# Designing a minibinder for phenylacetate-CoA oxygenase subunit PaaI

The target is phenylacetate-CoA oxygenase subunit PaaI from Gemmatimonadota.

Target sequence: MHTFPRGDPVSPGRPEAWKSVAEVPEVLREPLGRLLLSLADNKRLLGMRYSEWILGAPTLEAGIACSAMAQDEWGHGRILYAMLKDFGYEPGKLEHERESGEYLNSELLDSPPGDWPTMLTLNALLDTALTIQCEALTESRFSPLHYKVRKLLDEERFHFDHARGWTTRLAGADGGRQALAEVFSAATESCLRWFGSASGEIGAALTAEGIVDGDPDTLRARWLARVGPMLDQVGLTVSDRAGALDWTEWDDVRRRSGAGGPDSDTLGRVRGDKNRAMLMD

Starting minibinder: MDFFKLYESLDSELHKKIYRLLLAIYLFLKKKNGKDEDLEELEKMLKKLRNSDGKKVKKEFKKFLKKIVKENDFGSDEYDFIVQILNELDENS

Every structure and binding outcome here is a model's prediction, and none has been measured in the laboratory.

## Step 1: L to I at position 21, L to W at position 27, K to L at position 31

What do these substitutions in the binder's second helix do to the starting design, our first parent sequence?

The variant underperforms in silico. Binder K31 forms salt bridges with target D72 and E155, which uncharged L31 gives up to rest against target A68 and Q71. I21 and W27 keep their predecessors' partners, target L55 and I64, while binder R20 loses its hydrogen bond to the backbone of target I54. The lost charge pairing is a plausible cause, though the substitutions are not tested separately. The parent sequence stays.

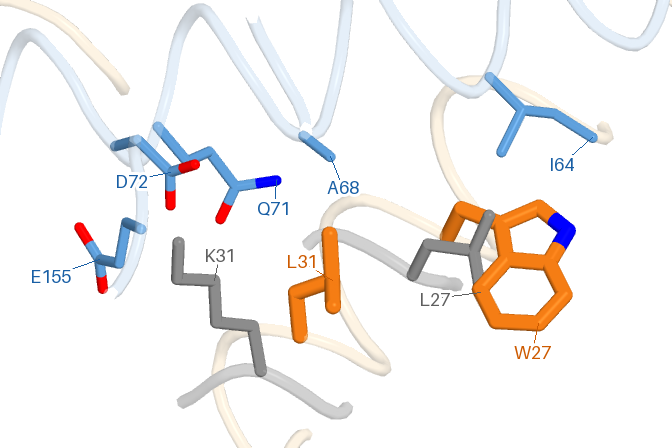
K to L at position 31 and L to W at position 27, with old side chains in gray, new ones in orange, and target I64, A68, Q71, D72 and E155 in blue. These views use one predicted model apiece and draw its polar contacts as dashes; the description keeps to bonds found in a majority of the models.

## Step 2: Y to W at position 7, L to I at position 23, K to F at position 31

How does the binder fare with new aromatic rings in helices 1 and 2 and a differently branched side chain at position 23?

It is a far poorer predicted binder. In the parent sequence, Y7 lies against target L60, and L23 against target L60 and I64. Neither W7 nor I23 holds a lasting contact, which suggests that this hydrophobic patch is sensitive to shape. F31 touches target A68 but cannot pair with D72 or E155. Any of these losses could contribute, and nothing is carried forward.

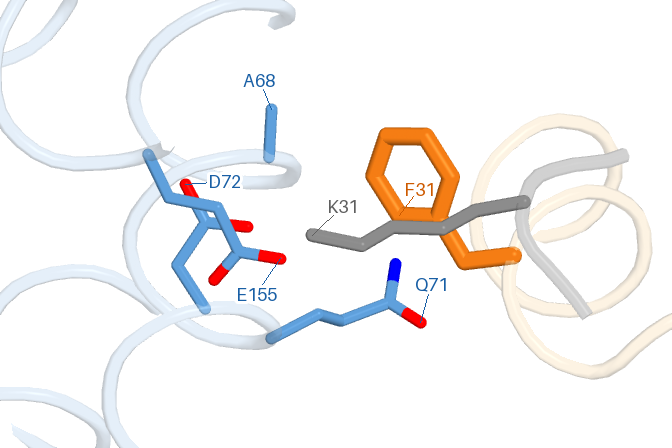
K to F at position 31, beside target A68, Q71, D72 and E155.

## Step 3: K to R at position 32, D to F at position 77

What follows from exchanging one basic residue for another in helix 2 and an acid for a ring in helix 5?

The pair is expected to hurt. Binder K32 sits near the like charge of target R78, whereas R32 makes no sustained contact. F77 lies against target R44, W74, R78 and Y81, but lacks the salt bridge that D77 makes with R44. Between these arginines, extra packing may be a poor trade for a negative charge. Neither substitution is kept.

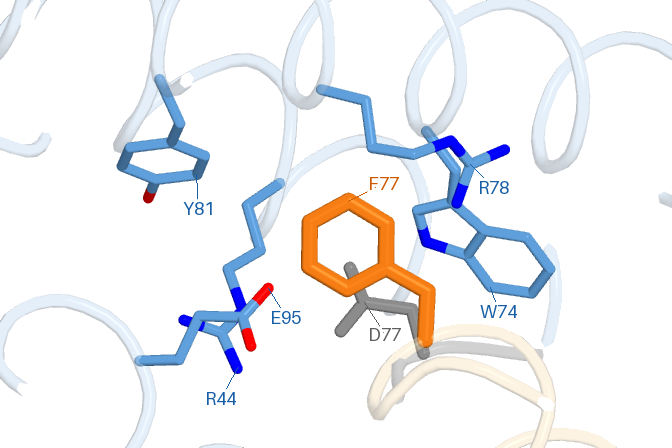
D to F at position 77, among target R44, W74, R78, Y81 and E95.

## Step 4: D to R at position 77, E to K at position 78

What happens when neighboring acids in the binder's fifth helix both become basic?

Predicted binding is about unchanged. Binder D77 and E78 lose their salt bridges to target R44 and R78, respectively, and K78 only grazes the target. R77 sits near the like charge of R44 but finds an acidic partner in target E95. The binder also shifts, bringing its F81 against target Q71 and parting its K31 from target D72. The new contacts may offset the lost ones. The parent sequence is retained.

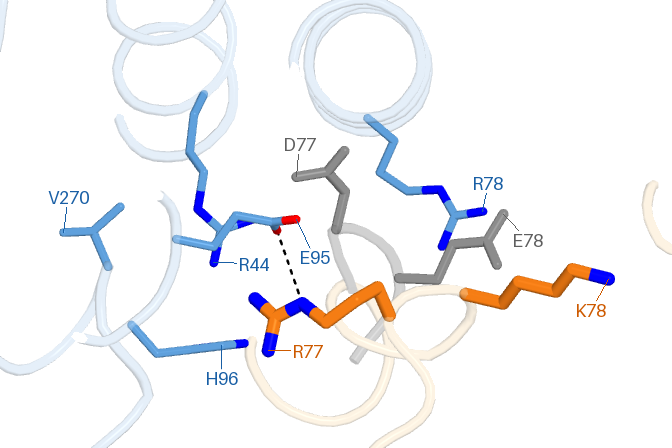
D to R at position 77 and E to K at position 78, with the old binder overlaid on the new pose near target R44, R78 and E95.

## Step 5: F to L at position 3, R to Q at position 20, D to E at position 77

How do a smaller hydrophobe in helix 1, a neutral amide in helix 2 and a longer acid in helix 5 compare with the parent sequence?

Together they underperform in silico. Binder R20 hydrogen-bonds to the backbone of target I54, L55 and A57. The shorter Q20 still touches target L55 and L60 but makes none of those bonds. E77 pairs with target R44 and R78, although it approaches the like charge of E95, and L3 loses the faint contact of F3 with target L60. Losing the arginine's hold on the loop is a likely, though unproven, explanation. The variant is dropped.

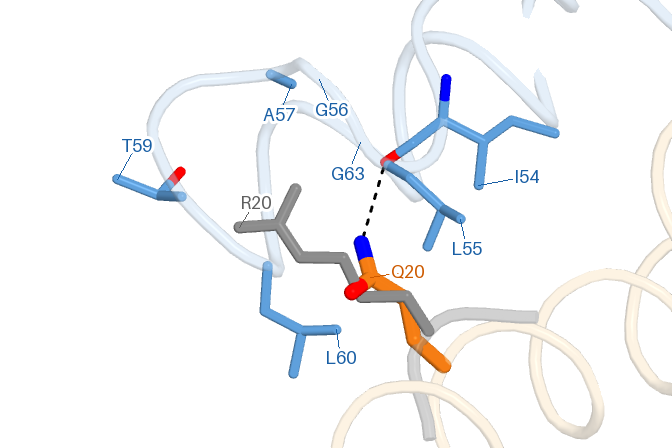
R to Q at position 20, beside target I54, L55, G56, A57, T59 and L60.

## Step 6: K to R at position 31, D to E at position 90

Does it matter if side chains in helices 2 and 5 grow longer while keeping their charges?

Yes, this variant outperforms the parent sequence in silico. Binder R31 preserves the salt bridges to target D72 and E155 and adds a hydrogen bond to Q71, as suits a broad guanidinium group with several hydrogen donors. E90 just brushes target N275, where D90 had no stable contact, and binder L86 gains packing against target L279. The contacts point toward R31, but its effect is not isolated. Both substitutions enter the new parent sequence.

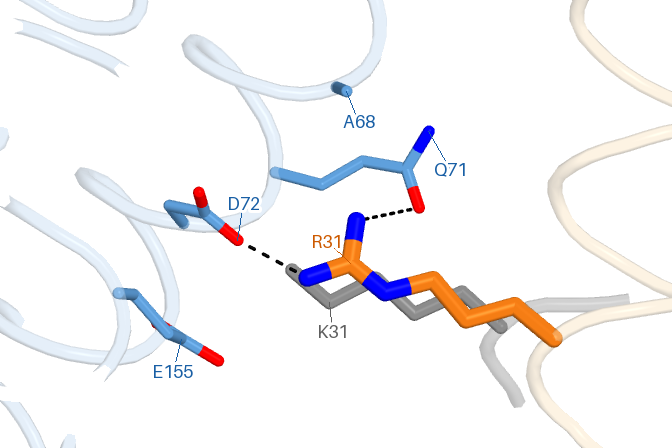
K to R at position 31, beside target A68, Q71, D72 and E155.

## Step 7: D to L at position 77, Q to V at position 84

What is the effect of making these polar positions in helix 5 hydrophobic?

The result is a poorer predicted binder. In the current parent sequence, D77 forms a salt bridge with target R78, while Q84 hydrogen-bonds to target S51 and lies against M48 and W74. L77 touches target R44, W74 and R78 without pairing charges, and the short V84 reaches only S51. This surface seems to reward side chains that combine packing with polar bonding. The parent sequence stands.

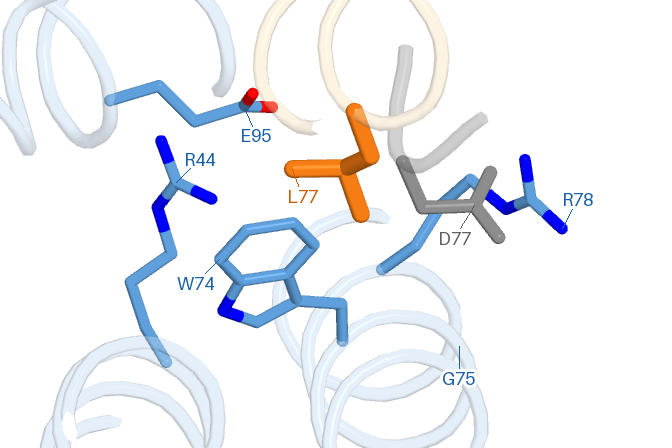
D to L at position 77, among target R44, W74, G75, R78 and E95.

## Step 8: L to M at position 23, S to I at position 76

How does the design respond to a more flexible side chain in helix 2 and a bulkier one in helix 5?

It underperforms in silico by a wide margin. Binder L23 fits against target L60 and I64, but M23 only skims I64. S76 lightly touches target R78 and E95, whereas I76 settles against H96 and R271. Binder L86 also loses target L279. As in step 2, replacing L23 weakens its packing, so leucine's shape may matter, although I76 could share the blame. Both substitutions are discarded.

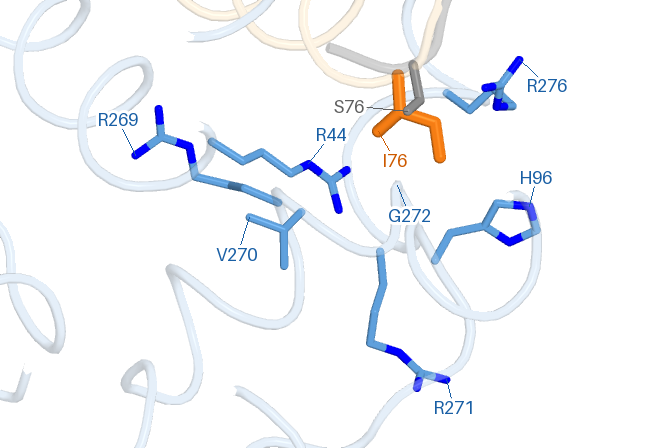
S to I at position 76, with the old binder overlaid on the new pose near target R44, H96, R269 and R271.

## Step 9: L to W at position 21, R to S at position 31, E to Y at position 90

What comes of adding rings in helices 2 and 5 while shortening position 31?

This combination is expected to hurt greatly. Binder S31 is short and neutral, so it forfeits the salt bridges to target D72 and E155 and the hydrogen bond to Q71. W21 still meets target L55, and Y90 loses only a marginal contact with target N275. The missing arginine is the most evident loss, consistent with steps 1 and 2. The parent sequence is unchanged.

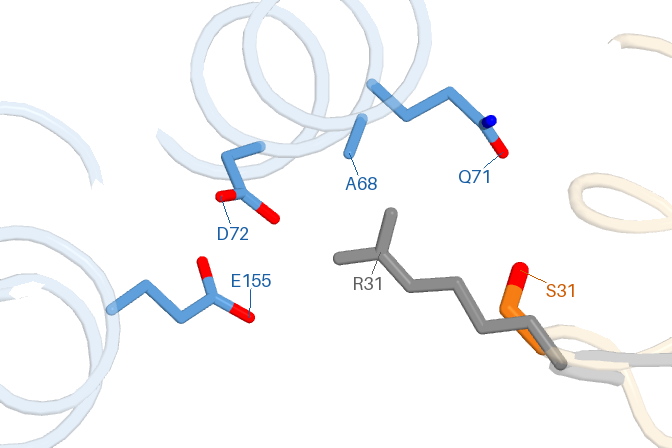
R to S at position 31, beside target A68, Q71, D72 and E155.

## Step 10: K to R at position 62, L to F at position 86, E to G at position 88

How do a basic exchange in helix 4, and a ring and a glycine in helix 5, affect the prediction?

The variant performs about as well as the parent sequence in silico. Binder position 62 has no regular target contact with either residue. F86 keeps target L279 and trades N275 for M278. G88 gives up the salt bridge between E88 and target R269 and scarcely touches L55. That bridge therefore looks dispensable, unless the other changes compensate. These substitutions are not adopted.

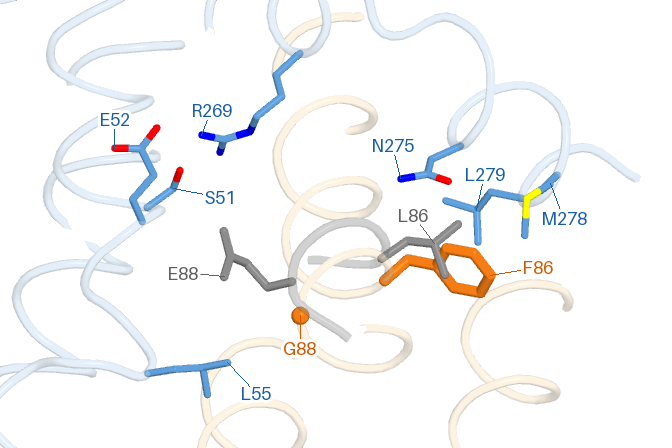
L to F at position 86 and E to G at position 88, near target S51, L55, R269, N275, M278 and L279.

## Step 11: E to K at position 40, Y to L at position 79, E to M at position 88

What does a charge reversal in helix 3 do alongside new aliphatic side chains in helix 5?

It yields a better predicted binder. Binder M88 exchanges the salt bridge with target R269 for packing against S51 and L55, where a flexible, nonpolar chain suits the target's leucine. L79 meets target M280, whereas Y79 lay against R276 and L279. Position 40 remains outside the interface. Better hydrophobic fit is a reasonable inference, but no single substitution can be credited. All three join the parent sequence.

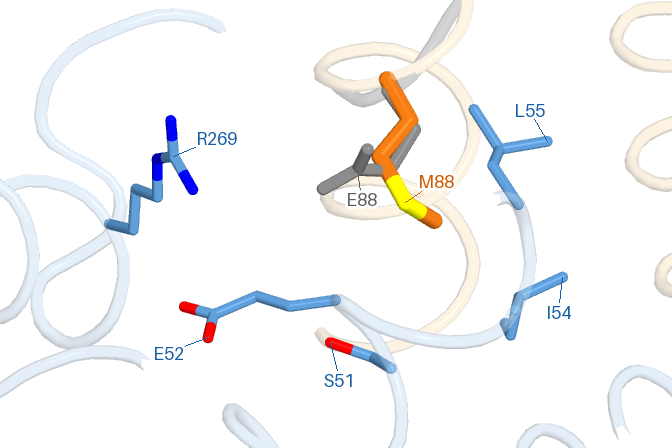
E to M at position 88, near target S51, E52, I54, L55 and R269.

## Step 12: L to T at position 21, F to A at position 28, K to Y at position 70

How do smaller side chains in helix 2 combine with a tyrosine in helix 4?

They are expected to hurt. Binder F28 rests against target Q71, which A28 hardly reaches, and binder R31 loses its hydrogen bond to Q71. T21 still touches target L55 but offers less nonpolar surface. Y70 gains target M280, where K70 merely grazed D281. That gain apparently fails to repay the thinner packing along helix 2, and the parent sequence stays.

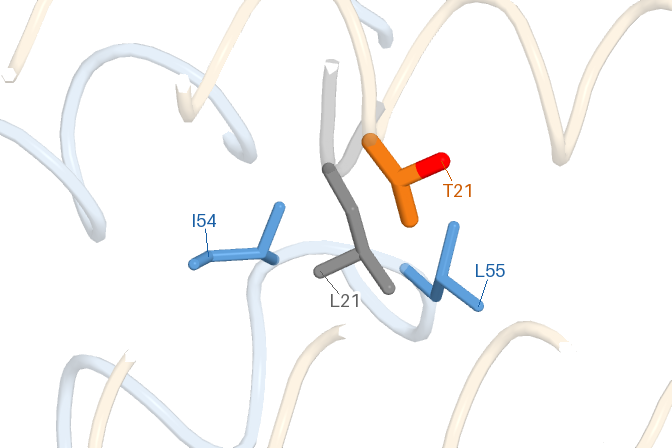
L to T at position 21, beside target I54 and L55.

## Step 13: L to F at position 27, K to M at position 70, F to V at position 81

What happens when helix 2 gains a ring, helix 4 loses a charge and helix 5 loses a ring?

The design underperforms in silico. Binder F81 lies against target Q71 and W74, while the smaller V81 makes only glancing contact with W74. F27 keeps target I64, and M70 has no persistent partner. The binder shifts, with its F28 moving against target W74 and its D77 losing the salt bridge to target R78. F81 may help seat helix 5, though F27 could also drive the movement. None of these is kept.

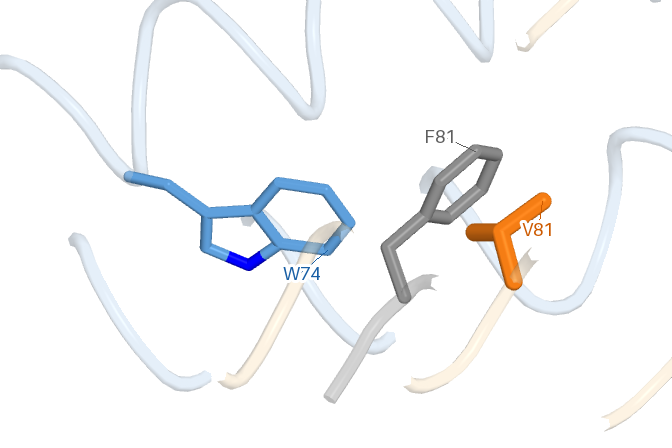
F to V at position 81, with the old binder overlaid on the new pose beside target W74.

## Step 14: G to K at position 75, L to M at position 86

What do a lysine in the loop before helix 5 and a methionine within that helix change?

They make little predicted difference. Binder G75 only brushes target R78, and K75 adds packing there but brings like charges together, effects that may cancel. M86 touches target N275 and L279, just as L86 does. With step 10, this suggests that position 86 accepts various large hydrophobes. The parent sequence is retained.

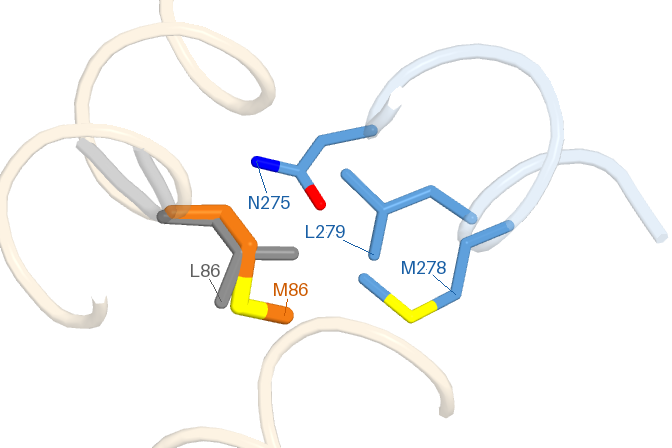
L to M at position 86, beside target N275, M278 and L279.

## Step 15: K to F at position 17, V to T at position 83

How does the binder fare with a ring in helix 2 and a hydroxyl group in helix 5?

It is an essentially equal predicted binder. F17 lies against target L55, as K17 does, and T83, similar in shape to valine, keeps the contacts of V83 with target N275 and R276. The unchanged partners fit the neutral outcome, and neither substitution is carried forward.

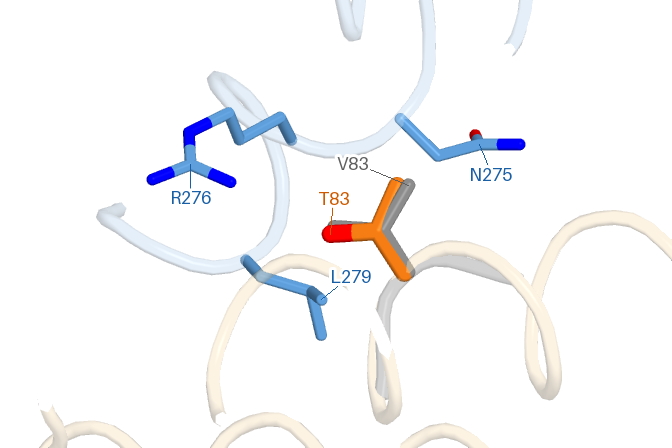
V to T at position 83, beside target N275, R276 and L279.

## The final design

The best design overall comes from step 11. It carries K to R at position 31, E to K at position 40, Y to L at position 79, E to M at position 88 and D to E at position 90. It is a far better predicted binder than the starting design, and its interface is modelled with confidence.

Final sequence: MDFFKLYESLDSELHKKIYRLLLAIYLFLKRKNGKDEDLKELEKMLKKLRNSDGKKVKKEFKKFLKKIVKENDFGSDELDFIVQILNMLEENS

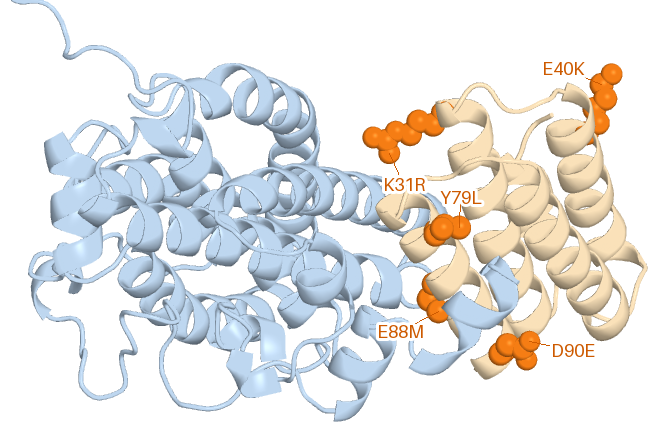
The final complex, with the target in pale blue, the binder in pale orange and side chains that differ from the start as orange spheres.

## What this target wants from a binder

The predictions favor arginine at binder position 31, facing target Q71, D72 and E155, and at position 20, bonding to the target backbone at I54, L55, A57 and T59. They also favor closely fitted hydrophobes: binder F4, Y7, L23 and L27 on the target's L60 and I64 patch, L21 and M88 on target L55, and the rings of F28 and F81 by target Q71, with F81 also covering W74.

Along helix 5, the favored pattern is mixed. Binder D77, D80 and E91 pair with target arginines, Q84 hydrogen-bonds to target S51, and L79 meets target M280. Position 86 appears to accept several large hydrophobes against target L279, and positions 17 and 83 also seem tolerant.

The predictions argue against neutral residues at positions 20 and 31, reshaping L23, shrinking F28, F81 or Q84, and putting a hydrophobe at position 77. Since every step combines substitutions, these preferences are inferences, best supported where they recur, as at positions 23, 31 and 77.